The surface that the binder covers is made of the edge of a β-strand and the helical segments beside it, where nonpolar side chains lie next to backbone groups available for hydrogen bonding. It belongs to a bacterial NAD(P)-dependent oxidoreductase of the SDR family, and the sequence used may represent just one domain of that protein. All structures here are computed, and every verdict on binding is a prediction drawn from the modeled interface, not a measurement.

The target has the sequence: MKTIAIIGAGPGLGFSLAKTFGKHGFRIALVSRTQDNQYAEQFNEMGIEAKGFAADITNKMQLTAAFQQIRNTFGTIDQVEFRSLMEICQ

The starting design, a minibinder of 83 residues, is: DPSSETIIVRLERDKDGNRWVVRGYQDSDGRFRFHVTEYDADGNELRSFDVDENDVEEIDDPDLKLLKFFLKILIVIMIAIVQ

Computed backbone of the complex, before any changes:
Amino acid sequence: MKTIAIIGAGPGLGFSLAKTFGKHGFRIALVSRTQDNQYAEQFNEMGIEAKGFAADITNKMQLTAAFQQIRNTFGTIDQVEFRSLMEICQ
Amino acid sequence: DPSSETIIVRLERDKDGNRWVVRGYQDSDGRFRFHVTEYDADGNELRSFDVDENDVEEIDDPDLKLLKFFLKILIVIMIAIVQ
């Protein structure tokens, strides 16, 4: 079973992307600066395995710890999606 | 083919925006390599190229500044997940 990590997932398109991957059998890791399980709970109600993980991605130690936690939780990380980060970096 | 550990990263620009798809993997020497494909807003491929982790710091193209930033982040992620 494959896992996708979505960084900067918000409502709208990020949620729709996660839903599409979840319907195709992916586990969903929702990465944000503060841990928020609200969207994970919605996915779990739909039968999609999902969990929130906290990291500031500009902090190497936090980023490393978050992705190690994702791997420990789900076993693999097969795809990473960056949402909304382009507006911050542009 | 993602039979090995392959990470696909999608980067969206604004509504005018091109997108990058990056396929990252670890080669037999333990180095991280990236196959980068850039698409226009209509989904047409604009360019593609390969970068290994040693070449990321050598990227000087101002149009690739955001990509360089994300490749550096992706290297940290890949180190975290292979350990």
């Amino acid at each position: 079973m494959k896992t996708i990590a979505i960084i900067g997932a918000g409502p709208g398109l990020g949620f729709s992307l996660a839903k599409t991957f979840g319907k195709h059998g992916f586990r969903i890791a929702l990465v944000s600066r503060t841990q928020d399980n609200q969207y994970a709970e919605q996915f779990n109600e739909m039968g999609i395995e999902a969990k929130g993980f906290a990291a500031d991605i500009t902090n190497k130690m936090q980023l490393t710890a978050a992705f190690q936690q994702i791997r420990n939780t789900f076993g693999t990380i097969d795809q990473v999606e960056f949402r909304s980060l382009m507006e911050i970096c542009q | 083919d993602p039979s090995s550990e392959t990470i696909i990263v999608r980067l969206e620009r604004d509504k005018d925006g091109n997108r990058w798809v990056v396929r990252g993997y670890q080669d037999s020497d333990g180095r991280f390599r990236f196959h980068v494909t850039e698409y226009d807003a209509d989904g047409n491929e604009l360019r593609s190229f390969d970068v290994d982790e040693n070449d990321v710091e050598e990227i000087d193209d101002p149009d690739l500044k955001l990509l360089k930033f994300f490749l550096k982040i992706l290297i940290v992620i890949m180190i975290a997940i292979v350990q």

At the outset, the binder's first strand runs along target Gln79 to Phe82, with binder Ile8 and Arg10 making backbone hydrogen bonds to Val80 and Phe82, respectively. The binder's second helix, from Phe70 to Ile81, rests against a patch that includes target Ile57, Leu63, Thr64, Phe67, Phe82 and Leu85. Each round alters the best design so far and is compared with it.

The first round changes binder phenylalanine 70 to leucine, which is predicted to be neutral. The phenylalanine lies against target Phe82 and Leu85, whereas the smaller leucine reaches only Phe82. Binder Leu74 also comes into contact with Phe82, which may make up for the lost packing. The starting design stays in place.

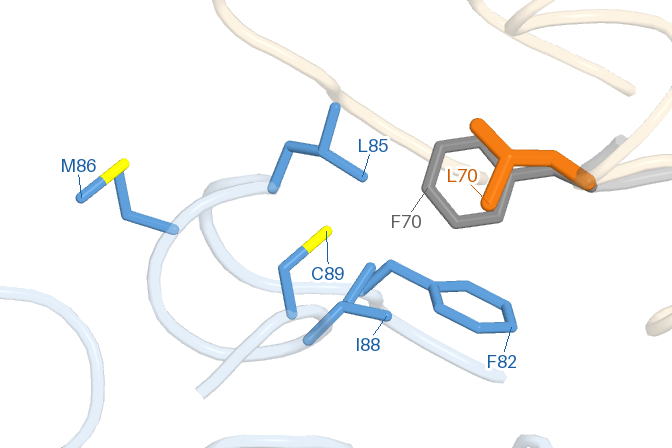
Binder phenylalanine 70 to leucine near target Phe82, Leu85 and Met86, with the old side chain in gray, the new one in orange and the target's residues in blue. The close-ups each come from a single predicted structure, whose polar contacts are dashed; the text goes by what most predictions agree on, which may be fewer bonds.

Changing binder phenylalanine 69 to valine leaves predicted binding about the same. The phenylalanine has no consistent partner on the target, and the valine only grazes target Cys89. This helix position appears to contribute little to the interface, and the change is not kept.

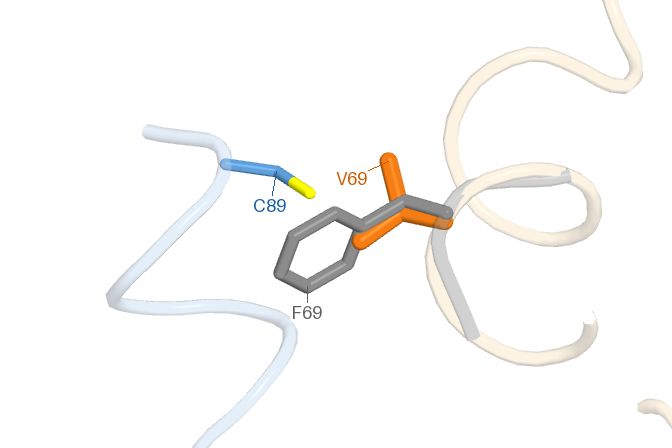
Binder phenylalanine 69 to valine, shown with target Cys89.

The next round combines binder threonine 6 to proline with phenylalanine 70 to tyrosine, and computed binding goes up. Tyr70 preserves the ring's packing against target Phe82 and Leu85, while its hydroxyl adds a hydrogen bond to the backbone of target Met86. Pro6, like the threonine, only brushes target Asp78, but the strand that follows pairs more extensively: binder Ile8 gains a backbone hydrogen bond to Asp78, and binder Arg10 gains one to Val80, along with a hydrogen bond to Gln79. Either change could be responsible for the improvement, and both are carried forward.

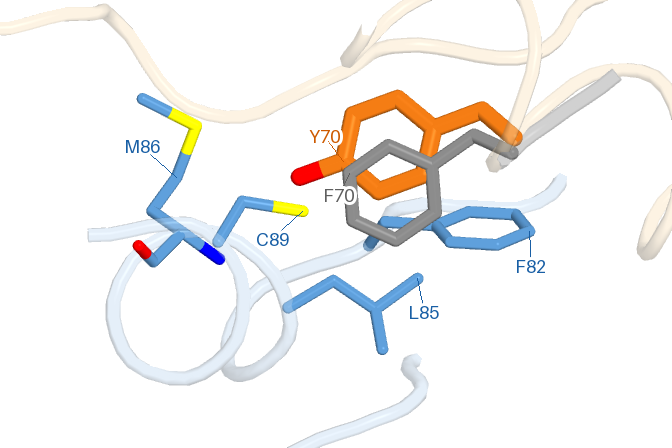
Binder phenylalanine 70 to tyrosine, shown with target Phe82, Leu85, Met86 and Cys89.

With binder isoleucine 7 changed to valine, predicted binding is weaker. The isoleucine makes light contact along target Ile77 to Val80, and the shorter valine skims only Asp78 and Val80. The hydrogen bond from binder Arg10 to target Gln79 also disappears. Even a loosely packed side chain may therefore help to seat the strand, and isoleucine is retained.

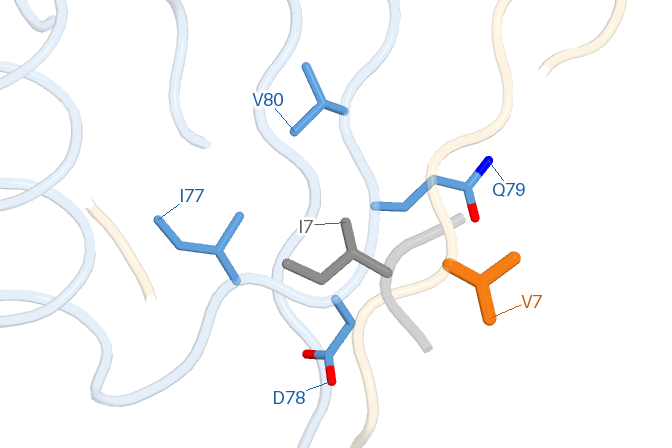
Binder isoleucine 7 to valine beside target Ile77, Asp78, Gln79 and Val80.

Near the end of the second helix, binder isoleucine 81 to glutamate is predicted to diminish binding. The glutamate keeps the backbone hydrogen bond to target Arg71 and the contact with target Ile77, and it adds a hydrogen bond to the backbone of that isoleucine. However, it gives up the packing against target Phe67. The new bond probably does not repay the cost of putting a carboxylate among nonpolar groups, and the change is dropped.

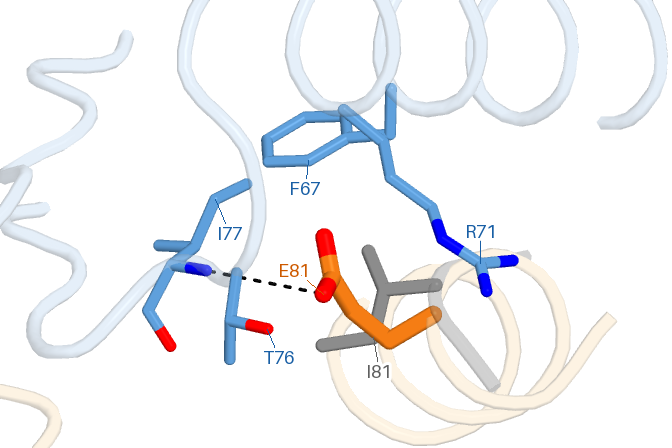
Binder isoleucine 81 to glutamate, shown with target Phe67, Arg71 and Ile77.

Binder isoleucine 77 to leucine is computed to be strongly unfavorable. The isoleucine sits against target Leu63 and Phe67, while the leucine shifts to Phe67 and the target's own Ile77. Binder Ile73 picks up Leu63 and Phe67, and binder Arg10 forms a salt bridge with target Glu81, but binder Ala80 leaves target Thr64 and binder Ile8 no longer packs against target Gln79. Because the two isomers differ mainly in where they branch, the result suggests that this site is sensitive to shape. Isoleucine stays.

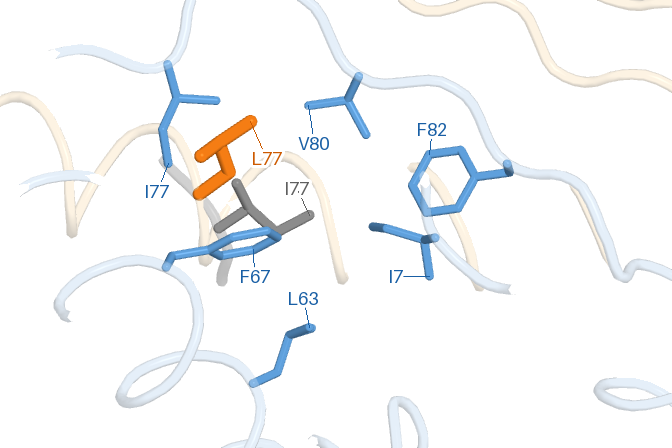
Binder isoleucine 77 to leucine among target Leu63, Phe67, Ile77 and Phe82.

When binder arginine 10 to lysine is paired with glutamate 12 to methionine, computed binding goes down sharply. Lys10 packs against target Phe82 but lacks the arginine's hydrogen bonds to Gln79 and to the backbone of Val80 and Phe82. Met12 merely grazes target Met86, where the glutamate touched Arg83 and bonded to the backbone of Phe82 and Ser84. Binder Ile8 loses its backbone bonds too, so the strand pairing seems to come apart even though position 10 keeps its charge. The effects of the two changes cannot be separated, and neither is kept.

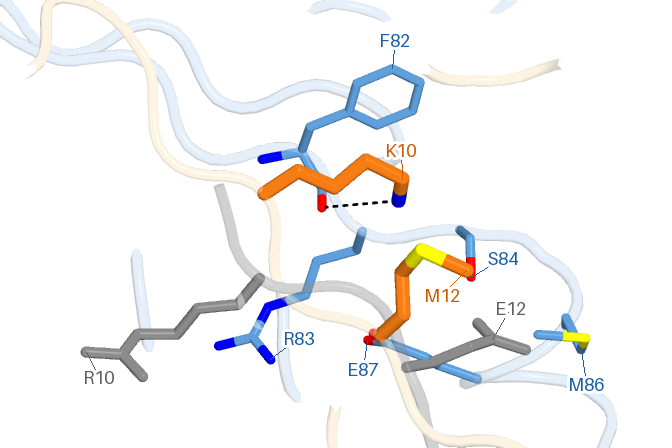
Binder arginine 10 to lysine and glutamate 12 to methionine near target Phe82, Arg83, Ser84 and Met86, with the old binder laid onto the new pose.

In the loop after the strand, binder leucine 11 to glutamine is predicted to be deleterious. The leucine rests on the ring of target Phe82, which the glutamine scarcely reaches, and the bond between binder Arg10 and target Gln79 is lost. A polar amide is presumably a poorer cover for this aromatic ring, so leucine remains.

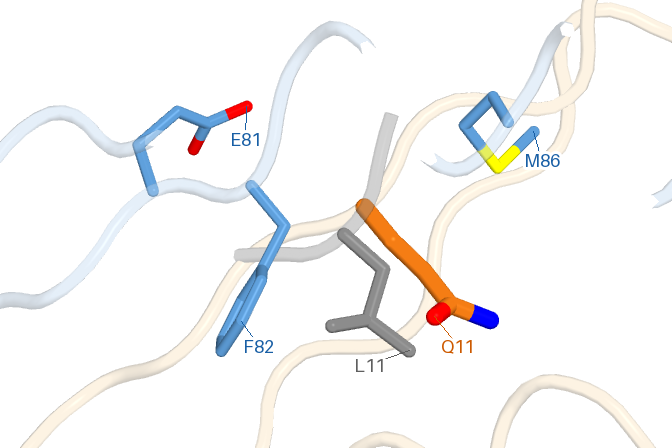
Binder leucine 11 to glutamine, shown with target Glu81, Phe82 and Met86.

Predicted binding is weaker when binder alanine 80 is changed to isoleucine. The alanine contacts only target Thr64, whereas the isoleucine extends to Phe67 and Gln68 and makes a backbone hydrogen bond to Arg71. Across the interface, however, binder Arg10 loses its bond to target Gln79 and binder Glu12 leaves target Arg83. Added bulk on the helix may shift the binder at the strand's expense, and the alanine is retained.

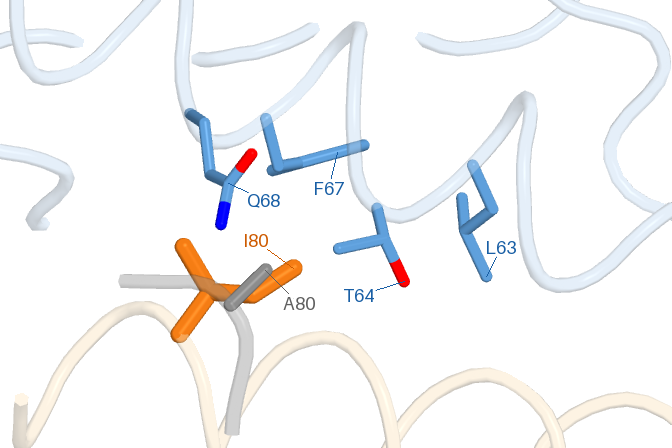
Binder alanine 80 to isoleucine against target Leu63, Thr64, Phe67 and Gln68.

Binder arginine 10 to tyrosine, made on its own, is predicted to diminish binding greatly. The ring packs against target Phe82 and Leu85, but the arginine's hydrogen bonds to Gln79, Val80 and Phe82 are gone, as are the backbone bonds of binder Ile8. As in the design containing lysine, residue 10 settles against Phe82 and no longer pairs with the target's strand. Nonpolar contact seems a poor substitute for that pairing, and arginine stays.

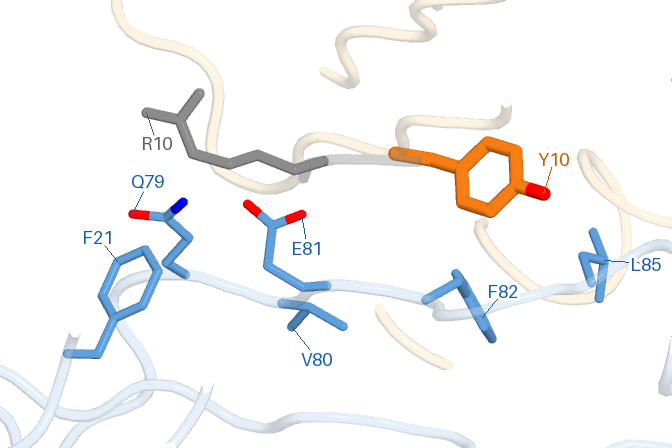
Binder arginine 10 to tyrosine, shown with target Gln79, Val80, Glu81, Phe82 and Leu85.

For binder isoleucine 7 to histidine, computed binding goes down steeply. The histidine trades the isoleucine's light contacts for a hydrogen bond to the backbone of target Ile77. Meanwhile, binder Ile8 loses its backbone bonds to target Asp78 and Val80, and binder Val9 comes off target Phe82. The polar ring may satisfy itself by drawing the strand out of alignment. The change is discarded.

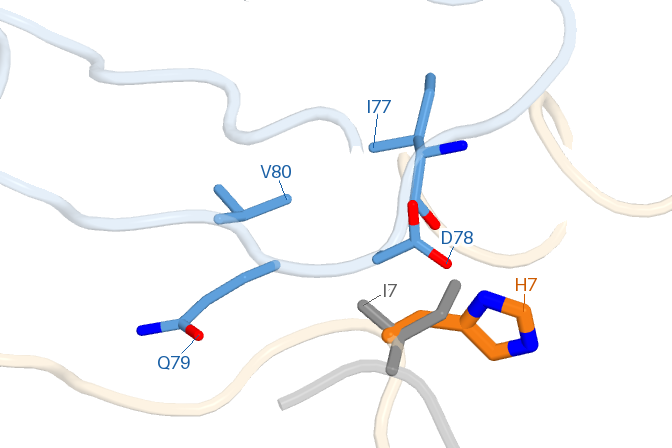
Binder isoleucine 7 to histidine beside target Ile77, Asp78, Gln79 and Val80.

On the binder's second strand, arginine 19 to glutamine is predicted to boost binding. The arginine forms a salt bridge with target Glu81, which the glutamine only just touches, while binder Ile7 now packs against target Ile77 and Val80. The contacts do not fully explain the gain, although the salt bridge may be worth less than the closer seating of the first strand. This becomes the best design so far.

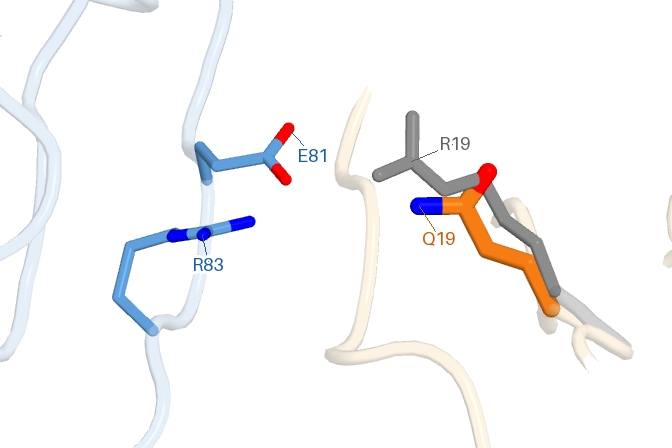
Binder arginine 19 to glutamine, shown with target Glu81 and Arg83.

Together, binder glutamate 12 to tyrosine and glutamine 83 to glutamate are computed to be unfavorable. Tyr12 lies against target Glu81 and lacks the glutamate's backbone hydrogen bond to Phe82, while binder Glu83 keeps the same backbone bond to target Arg71 as the glutamine. Binder Ile7 also parts from target Ile77, and binder Arg10 loses its bond to target Gln79. The visible losses cluster around the strand, but neither change is tested alone, and both are dropped.

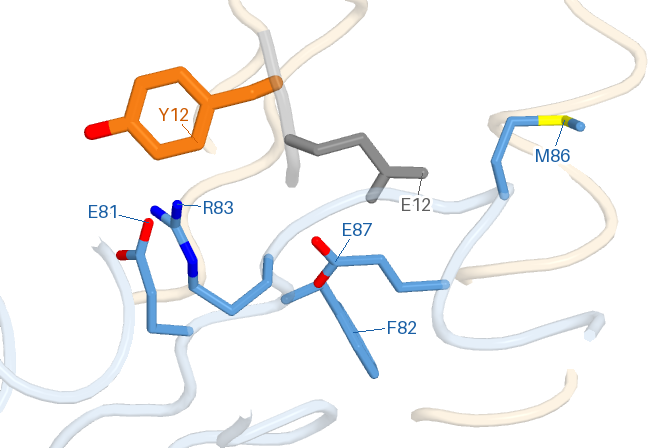
Binder glutamate 12 to tyrosine near target Glu81, Phe82, Arg83 and Met86.

With binder arginine 10 to glutamate and leucine 66 to tryptophan, predicted binding is much weaker. Glu10 touches target Phe82 but makes none of the arginine's hydrogen bonds, and it brings a negative charge close to target Glu81. Trp66 only brushes target Cys89, from a position that had no lasting contact, and binder Ile81 loses target Phe67. Lost pairing at position 10 would fit the earlier replacements, with repulsion as a possible added cost, though the tryptophan may also contribute. Neither change is adopted.

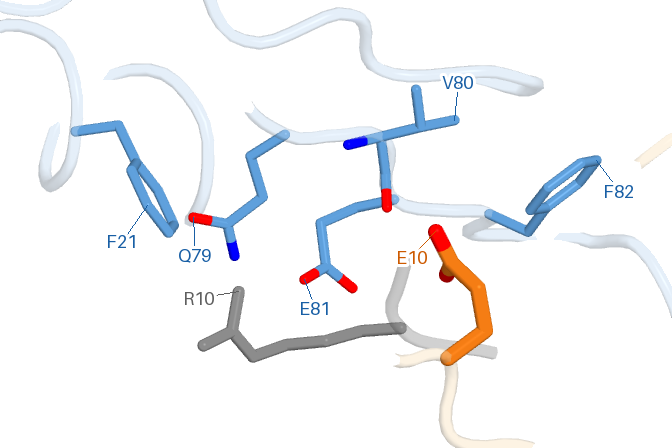
Binder arginine 10 to glutamate, shown with target Gln79, Val80, Glu81 and Phe82.

Binder isoleucine 7 to arginine is predicted to be highly deleterious. Packing against target Ile77 and Val80 gives way to a hydrogen bond to the backbone of that same Ile77, as seen with histidine. Binder Ile8 loses both its backbone bond to target Asp78 and its contact with Gln79. Taken with the valine result, this suggests that the site needs a nonpolar side chain of sufficient length, and isoleucine is kept.

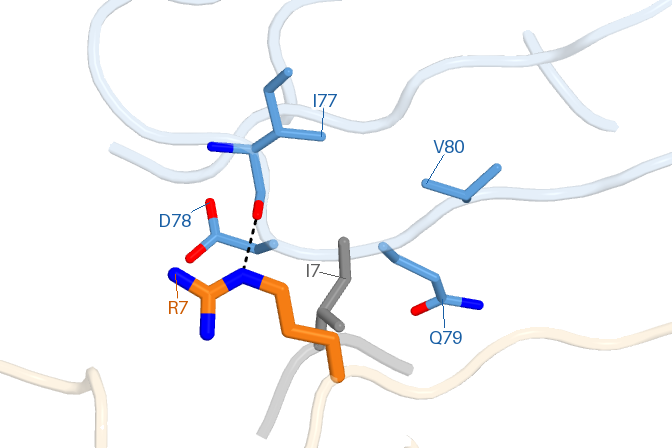
Binder isoleucine 7 to arginine beside target Ile77, Asp78, Gln79 and Val80.

Changing binder glutamate 12 to proline is predicted to be beneficial. The glutamate's backbone hydrogen bond to target Phe82 is replaced by packing of the proline ring against that residue. Binder Arg10 gains contact with target Glu81, although binder Ile7 loses target Ile77. Proline may stiffen the loop while covering Phe82, a combination that neither methionine nor tyrosine offered in the paired rounds. The change is carried forward.

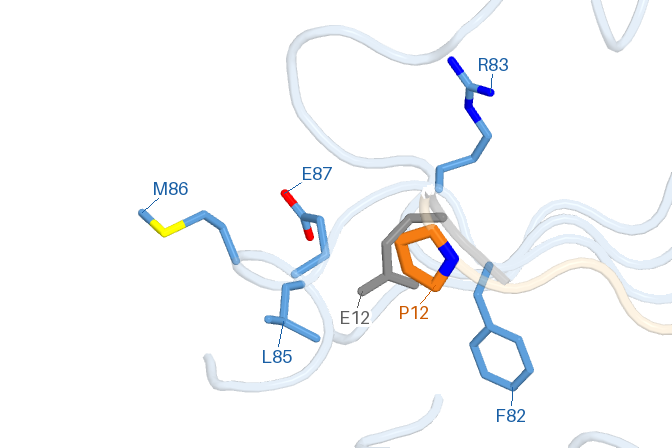
Binder glutamate 12 to proline, shown with target Phe82, Arg83, Leu85 and Met86.

The resulting design is the best overall, with a confidently modeled interface and much stronger predicted binding than the start. It carries threonine 6 to proline, glutamate 12 to proline, arginine 19 to glutamine and phenylalanine 70 to tyrosine.

Its sequence is: DPSSEPIIVRLPRDKDGNQWVVRGYQDSDGRFRFHVTEYDADGNELRSFDVDENDVEEIDDPDLKLLKFYLKILIVIMIAIVQ

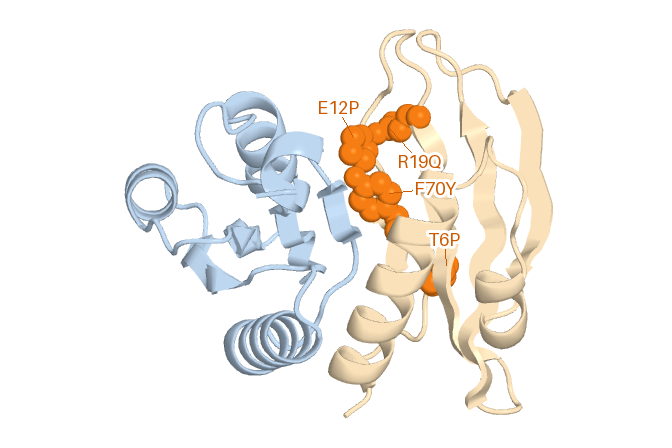
The whole final complex, with the target in pale blue, the binder in pale orange and the side chains that differ from the start as orange spheres.

Against this target, the predictions favor a binder strand that pairs through Ile8 and Arg10 with the backbone of target Asp78, Val80 and Phe82, supported by isoleucine at binder position 7 and by the arginine's bond to target Gln79. They also favor a largely nonpolar cover for target Phe82, supplied by binder Val9, Leu11, Pro12, Tyr70 and Ile73. Along the binder's helix, Val76 and Ile77 meet target Leu63, and the preferred side chains are isoleucine at 77 and 81 and a small alanine at 80. Glutamine is preferred to arginine at binder position 19. The changes to avoid are shorter or polar residues at binder position 7, polar ones at 11 and 81, leucine at 77, bulk at 80 and replacement of Arg10, since a new local contact is seldom predicted to compensate for disturbing the paired strand.